# Editing a helical minibinder against ketosteroid isomerase

The surface this binder covered on ketosteroid isomerase from Cyanobacteriota consisted of one face of a helix, neighboring loops and short stretches of strand. It mixed nonpolar side chains with polar and charged groups.

Target sequence: MPEASVQTLRVAEVAFQAFTQGLASGEWSPFLDQLSDDFTFWFPAGSFKGLNHGKEKAKAFFELASSLFPEGLTLTILQVVSNSTTVVFEVRSSGLMAGHPYENQAAIAFDVRDNKICAYREYLGVVFQLGQ

Starting binder, 81 residues: SREEEERRALIAEIKAMLRILKRAIEIAKNAGMPEEDIEKLESAYRMLEELLELAENNEIKDSEAASRRLYKAFKILVEVA

In silico complex, binder last:
């Protein structure tokens, strides 16, 4: 593995642990601190469908996501794939959404630059919306 | 009784959803999200407040209809988030 790929993976894994804690507890500051000032995120559905810019919008997105799971959303890593600038986490998610069992799978891509996450892309295995 | 247990369970579900919606509305307002999104959440909240009042007053006549209203509020929340 190239030296740049090893550092990219290390940065992404630290950020991903903070991300999993955000989903588990609703505390997002540790993850948000890993993001660059020009951070963007992409999501396939809902009010944040498409490309979104900045940490303020990211805070709202992540806080709303965790708010759906007041008892936490648990991620299980199925596979990790990386190159010199990008790490993709394939995950299975599970939890209780207002008392109802919720399960999904997703691929979450982190682009790394200057030891920060500069881009986040999430590709959901199941989307619960029609016609948005 | 079975009916009383079902009513208590419905009340607990409604209260749990109201807590989630209240938090989501706070987040959405603080973030300056579009008024349309905030209104969807607030409409879902009001719908469940009405359902809660009916459930607490033992006025639910059709438990399946009540469950459908709860799921409608849930769908609205998911669509915004």

The structures and binding outcomes here were all predicted, with no affinity measurements behind them. Each candidate was made from the best design so far and compared with it.

## Ile20Asn and Phe74Ile

This candidate was predicted to bind much more weakly and was dropped. In binder helix 1, Ile20 had packed against target Pro70 and Ala98, whereas Asn20 reached only Pro70. In helix 3, Ile74 kept the phenylalanine's contact with target Met97 and added His100. A polar amide on a nonpolar patch was a plausible cost, though neither edit was tested alone.

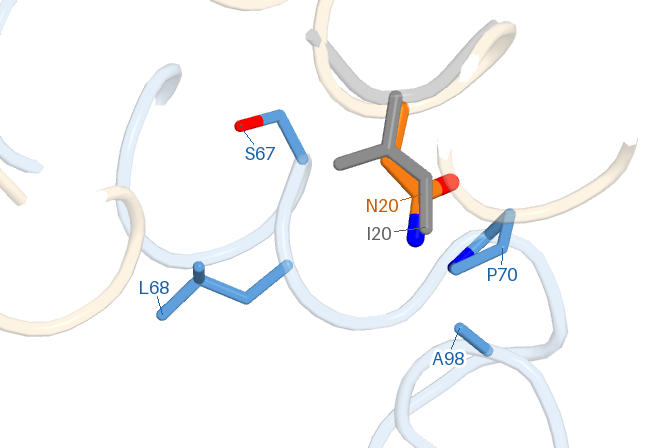
Ile20Asn, with the old side chain gray, the new one orange, and target Ser67, Leu68, Pro70 and Ala98 blue. Dashes in these pictures mark polar contacts in a single prediction; some don't hold up in repeat predictions, and the text doesn't count them.

## Phe74Leu

Phe74Leu was computed to be favorable and was kept. Both side chains rested on target Met97, while binder Val80 lost its backbone-to-backbone hydrogen bond with target Ser47. The smaller, more flexible leucine may have fitted the methionine better, but the contacts alone did not explain the gain.

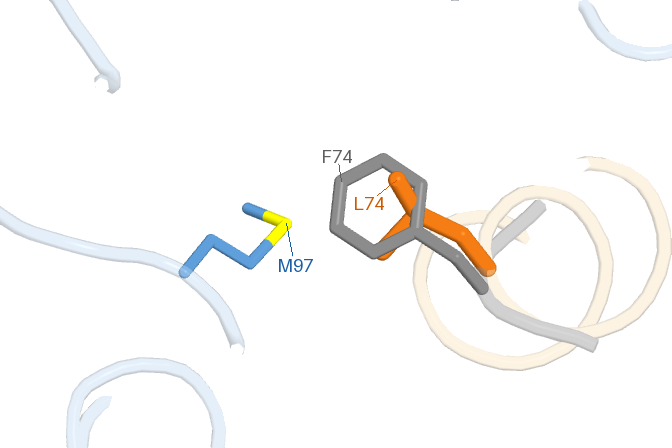
Phe74Leu beside target Met97.

## Ala28Leu and Glu79Gln

The pair was predicted to bind more tightly, and both edits were carried forward. Ala28 in helix 1 had lacked a stable partner, but Leu28 reached target Phe48. In helix 3, Glu79 had shared a backbone hydrogen bond with target Ser47, while Gln79 only grazed Gly46.

Binder Ala16, Ile20 and Ile27 gained contacts with target Ala98, Leu68 and Ala60, respectively, as binder Met33, Lys75 and Val78 lost target Leu64, Leu130 and Phe128. Closer nonpolar packing along helix 1 may have outweighed those losses.

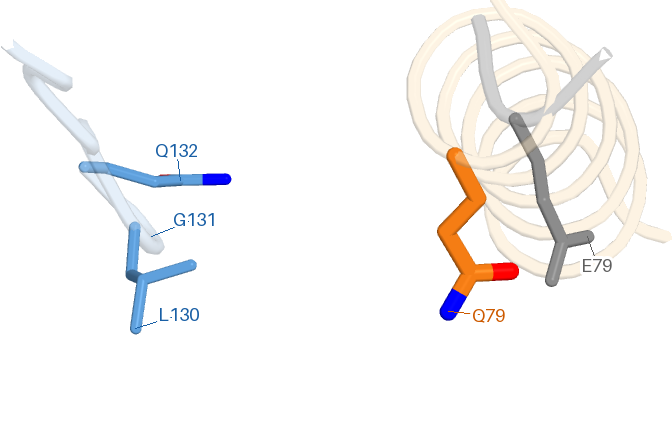
Glu79Gln with target Leu130, Gly131 and Gln132.

## Asp37Asn

Asp37Asn left predicted binding about the same, so aspartate stayed. Either residue at this helix 2 position hydrogen-bonded to target Ser47, suggesting that the bond did not need a negative charge.

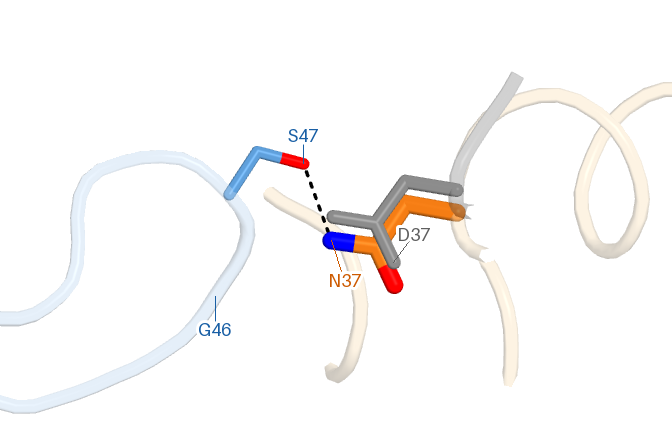
Asp37Asn near target Gly46 and Ser47.

## Glu13Leu, Ile27Trp and Met33Gly

Together these edits were computed to be strongly unfavorable and were discarded. Binder Glu13 had hydrogen-bonded to target His100, Ile27 had lain against target Ala60, Glu63 and Leu64, and loop residue Met33 had covered target Ser47, Phe48 and Lys57. The candidate could not be placed reliably, so its contacts were unknown. A lost hydrogen bond, crowding by tryptophan and a gap left by glycine were all possible causes.

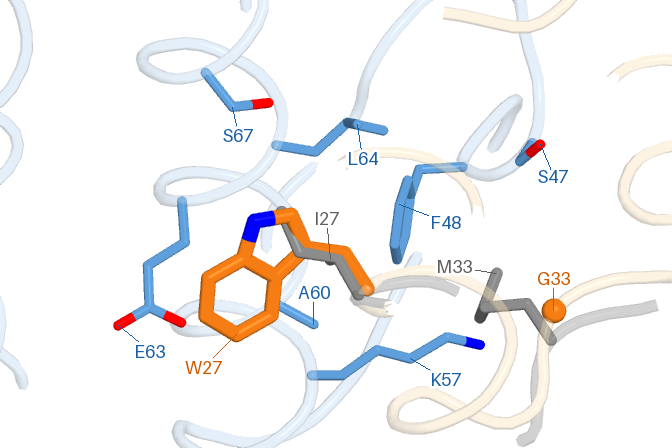
Ile27Trp and Met33Gly with target residues including Phe48, Lys57, Glu63 and Leu64.

## Met17Ala

With Met17Ala the design was predicted to bind more tightly, and the edit was adopted. The helix 1 methionine had pressed against target Ala98, which alanine hardly reached, and binder Leu74 now contacted Ala98. Trimming a long side chain may have let helix 3 settle against that target loop.

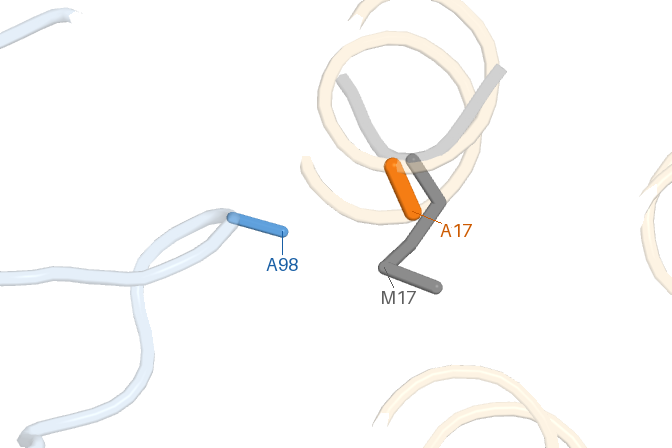
Met17Ala next to target Ala98.

## Gln79Glu

This reversion was computed to be roughly neutral, and Gln79 remained. Amide and carboxylate alike only brushed target Gly46. That indifference pointed to Ala28Leu as the likelier source of the earlier paired gain.

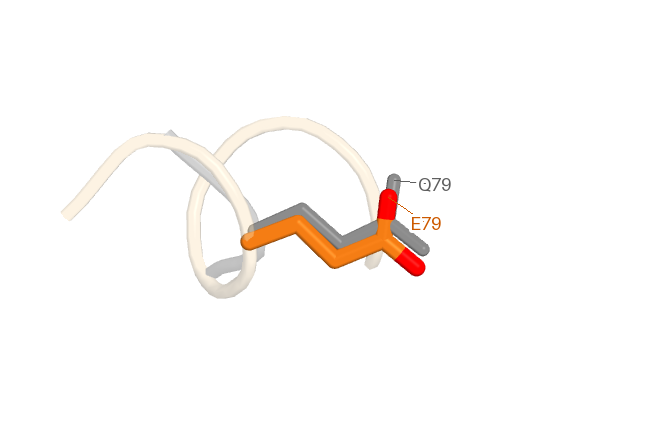
Gln79Glu, with no target residue near enough to draw.

## Glu13Asn, Tyr71Arg and Val78Leu

This combination was computed to be favorable and became the best design so far. Binder position 13 exchanged its hydrogen bond and packing with target His100 for contact with Ala98. In helix 3, Arg71 lay against His100, where Tyr71 had made no lasting contact, and Leu78 kept valine's contact with target Met97 while adding Tyr102.

Binder Leu70 also gained target His100, and binder Leu77 gained Met97. Broader coverage of the target's strands probably helped, although no single edit could be credited.

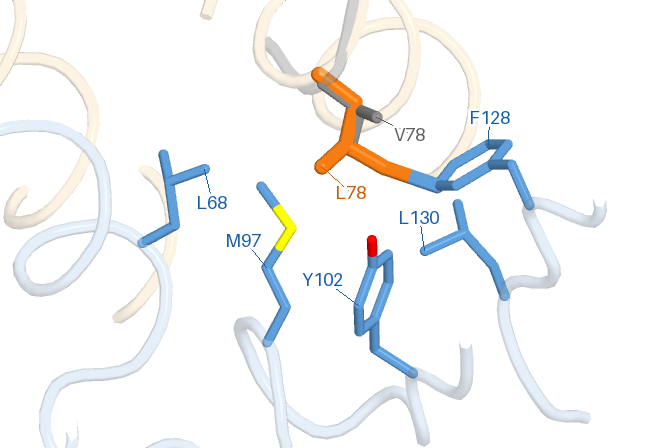
Val78Leu among target Leu68, Met97, Tyr102, Phe128 and Leu130.

## Arg23Met, Gln79Ala and Val80Ala

The candidate was predicted to bind more weakly and was set aside. Arg23 in helix 1 had formed a salt bridge with target Glu63, whereas neutral Met23 leaned on Ser67. Binder position 79 still skimmed target Gly46, and Ala80 retained the backbone hydrogen bonds that Val80 by then made with target Ser47. Binder Asp37 stopped packing against Ser47. The lost salt bridge was the clearest suspect, though it was not isolated.

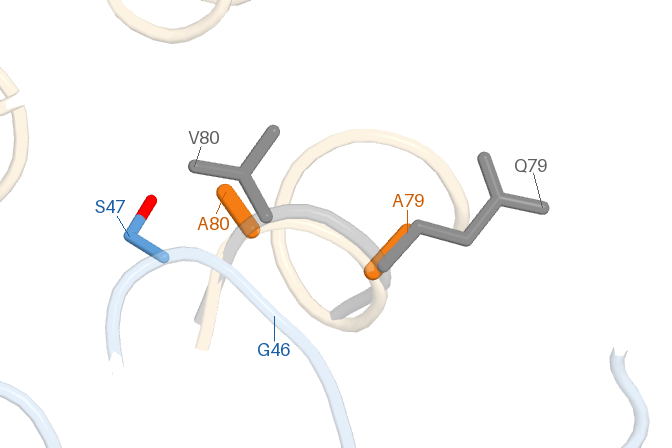
Val80Ala and Gln79Ala near target Gly46 and Ser47.

## Ile20Tyr

Ile20Tyr was computed to be highly unfavorable, so isoleucine stayed. Tyrosine kept target Pro70, added Met97 and Ala98, and hydrogen-bonded to the Ala98 backbone, but lost Leu68. The new contacts apparently could not compensate for putting a large ring where a compact aliphatic group had fitted.

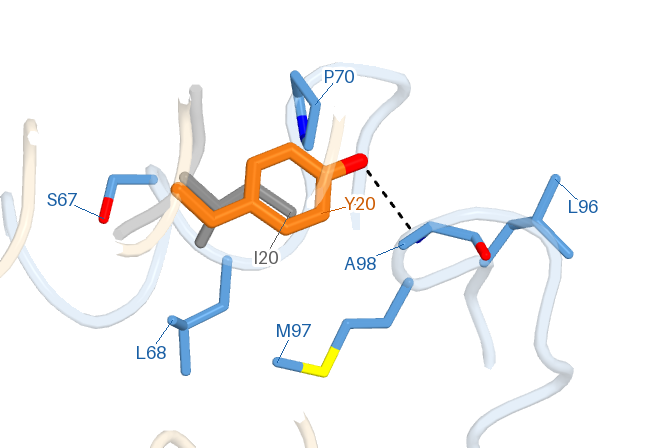
Ile20Tyr with target residues including Leu68, Pro70, Met97 and Ala98.

## Ala17Leu, Arg23Ile and Leu78Asp

Much weaker binding was predicted for this set, and it was not kept. No trustworthy pose emerged, leaving only the old contacts as clues. The edits restored bulk near target Ala98, removed the salt-bridge partner of target Glu63, and put a carboxylate where leucine had met target Met97 and Tyr102. Burying that charge could have been especially costly.

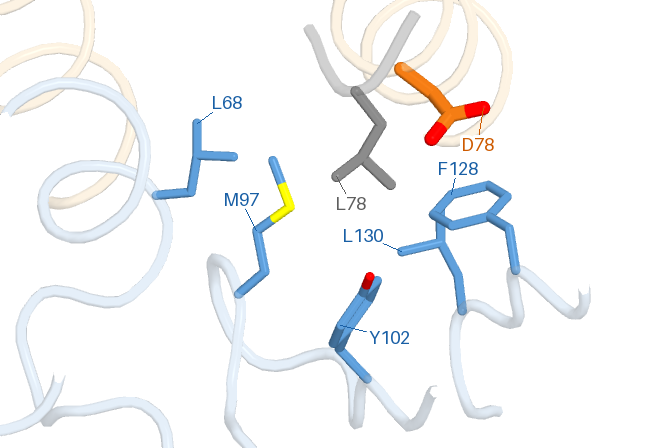
Leu78Asp laid onto the earlier design's pose, with target Leu68, Met97, Tyr102, Phe128 and Leu130.

## Ile20Val and Gln79Tyr

These edits were computed to be unfavorable and were dropped. Val20 still touched target Leu68 and Pro70, and Tyr79 remained marginal at target Gly46, but binder Leu77 lost target Met97. The shorter valine may have filled its site less fully, though a cost from tyrosine could not be excluded.

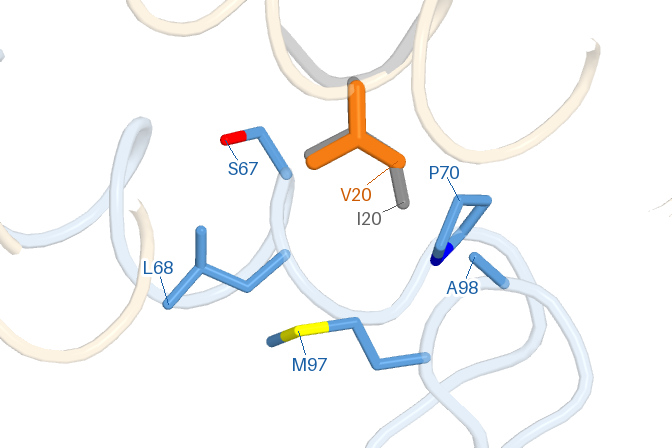
Ile20Val with target Ser67, Leu68, Pro70, Met97 and Ala98.

## Asp37His

The Asp37His candidate was predicted to bind about as tightly, and Asp37 was retained. Histidine preserved both the hydrogen bond and the packing with target Ser47. As with asparagine, a polar partner seemed sufficient.

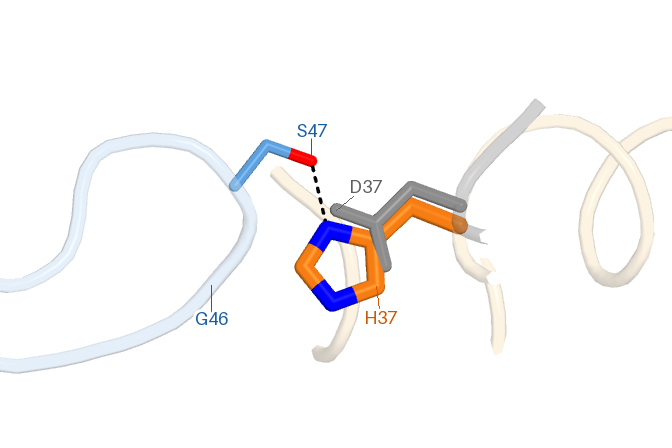
Asp37His beside target Gly46 and Ser47.

## Ala16Phe

Ala16Phe was computed to be unfavorable and was not adopted. Both residues contacted target Ala98 from helix 1, so the ring added bulk without finding another partner. Crowding was possible, but the contacts showed no clear cause.

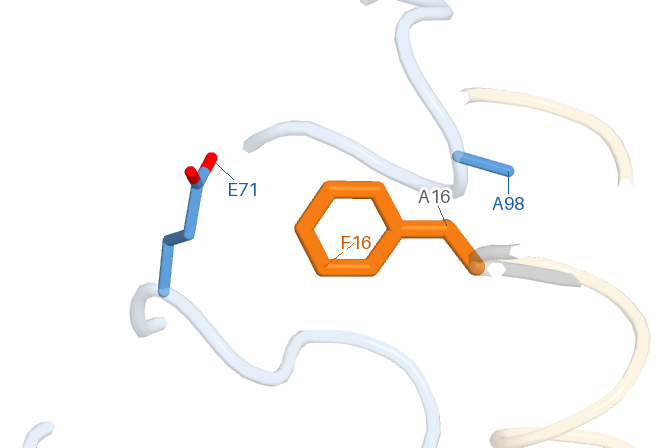
Ala16Phe near target Glu71 and Ala98.

## Ile27Lys

With Ile27Lys the binder was predicted to bind more weakly, so Ile27 remained. Lysine formed a salt bridge with target Glu63 and still lay against Glu63 and Leu64, but it lost Ala60, and binder Leu28 lost target Phe48. The ion pair seemingly did not repay the lost nonpolar packing.

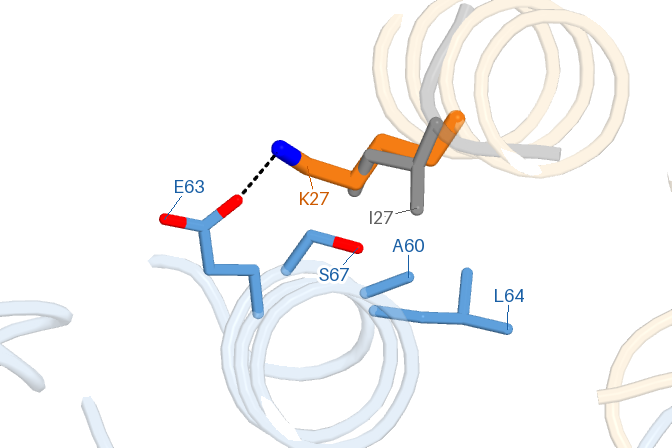
Ile27Lys with target Ala60, Glu63, Leu64 and Ser67.

## Val80Tyr

Val80Tyr made little difference to computed binding and was not carried forward. This helix 3 position bonded to target Ser47 through its backbone, which tyrosine did too, probably explaining the tolerance. Binder Leu28 gained contact with Ser47, while binder Ala81 traded packing against target Leu68 for a backbone hydrogen bond with Ser47.

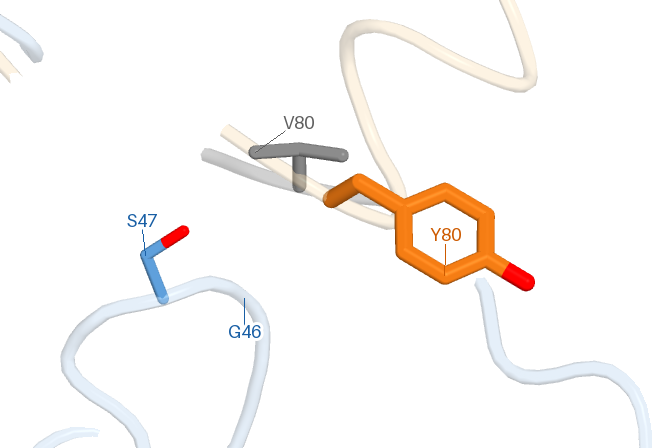
Val80Tyr beside target Gly46 and Ser47.

## The resulting design and what this target wants

The best design overall carried Glu13Asn, Met17Ala, Ala28Leu, Tyr71Arg, Phe74Leu, Val78Leu and Glu79Gln. It was predicted to bind much more tightly than the start, with a confidently modelled interface.

Final sequence: SREEEERRALIANIKAALRILKRAIEILKNAGMPEEDIEKLESAYRMLEELLELAENNEIKDSEAASRRLRKALKILLQVA

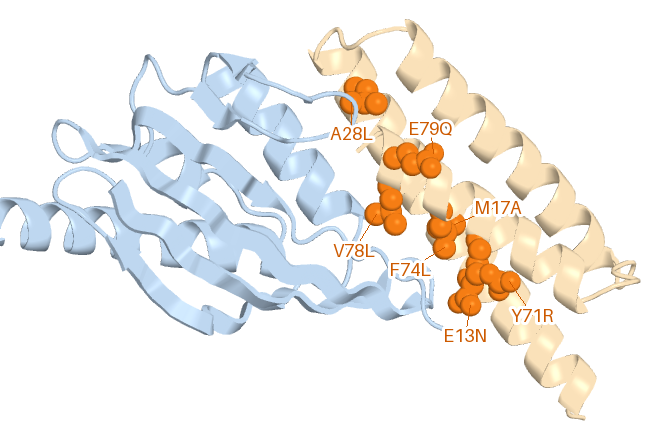
The final complex, with the target pale blue, the binder pale orange, and side chains that differ from the start as orange spheres.

The predictions favored medium-sized aliphatic side chains along binder helices 1 and 3. That meant Ile20 on target Leu68 and Pro70, Ile27 on target Ala60, Glu63 and Leu64, and Leu28 beside loop residue Met33 on target Phe48. Binder leucines 74, 77 and 78 surrounded target Met97, with binder Leu70 and Arg71 covering target His100.

They also favored small residues at binder positions 16 and 17 near target Ala98, and probably Arg23 opposite target Glu63. Target Ser47 was served by a polar side chain at binder position 37 and the backbone at position 80, and both positions tolerated substitution.

The predictions argued against aromatic bulk at binder positions 16 and 20 and against lysine at 27. Less certainly, because the edits came in groups, they discouraged a shorter or polar residue at 20, tryptophan at 27, glycine at 33 and a negative charge at 78.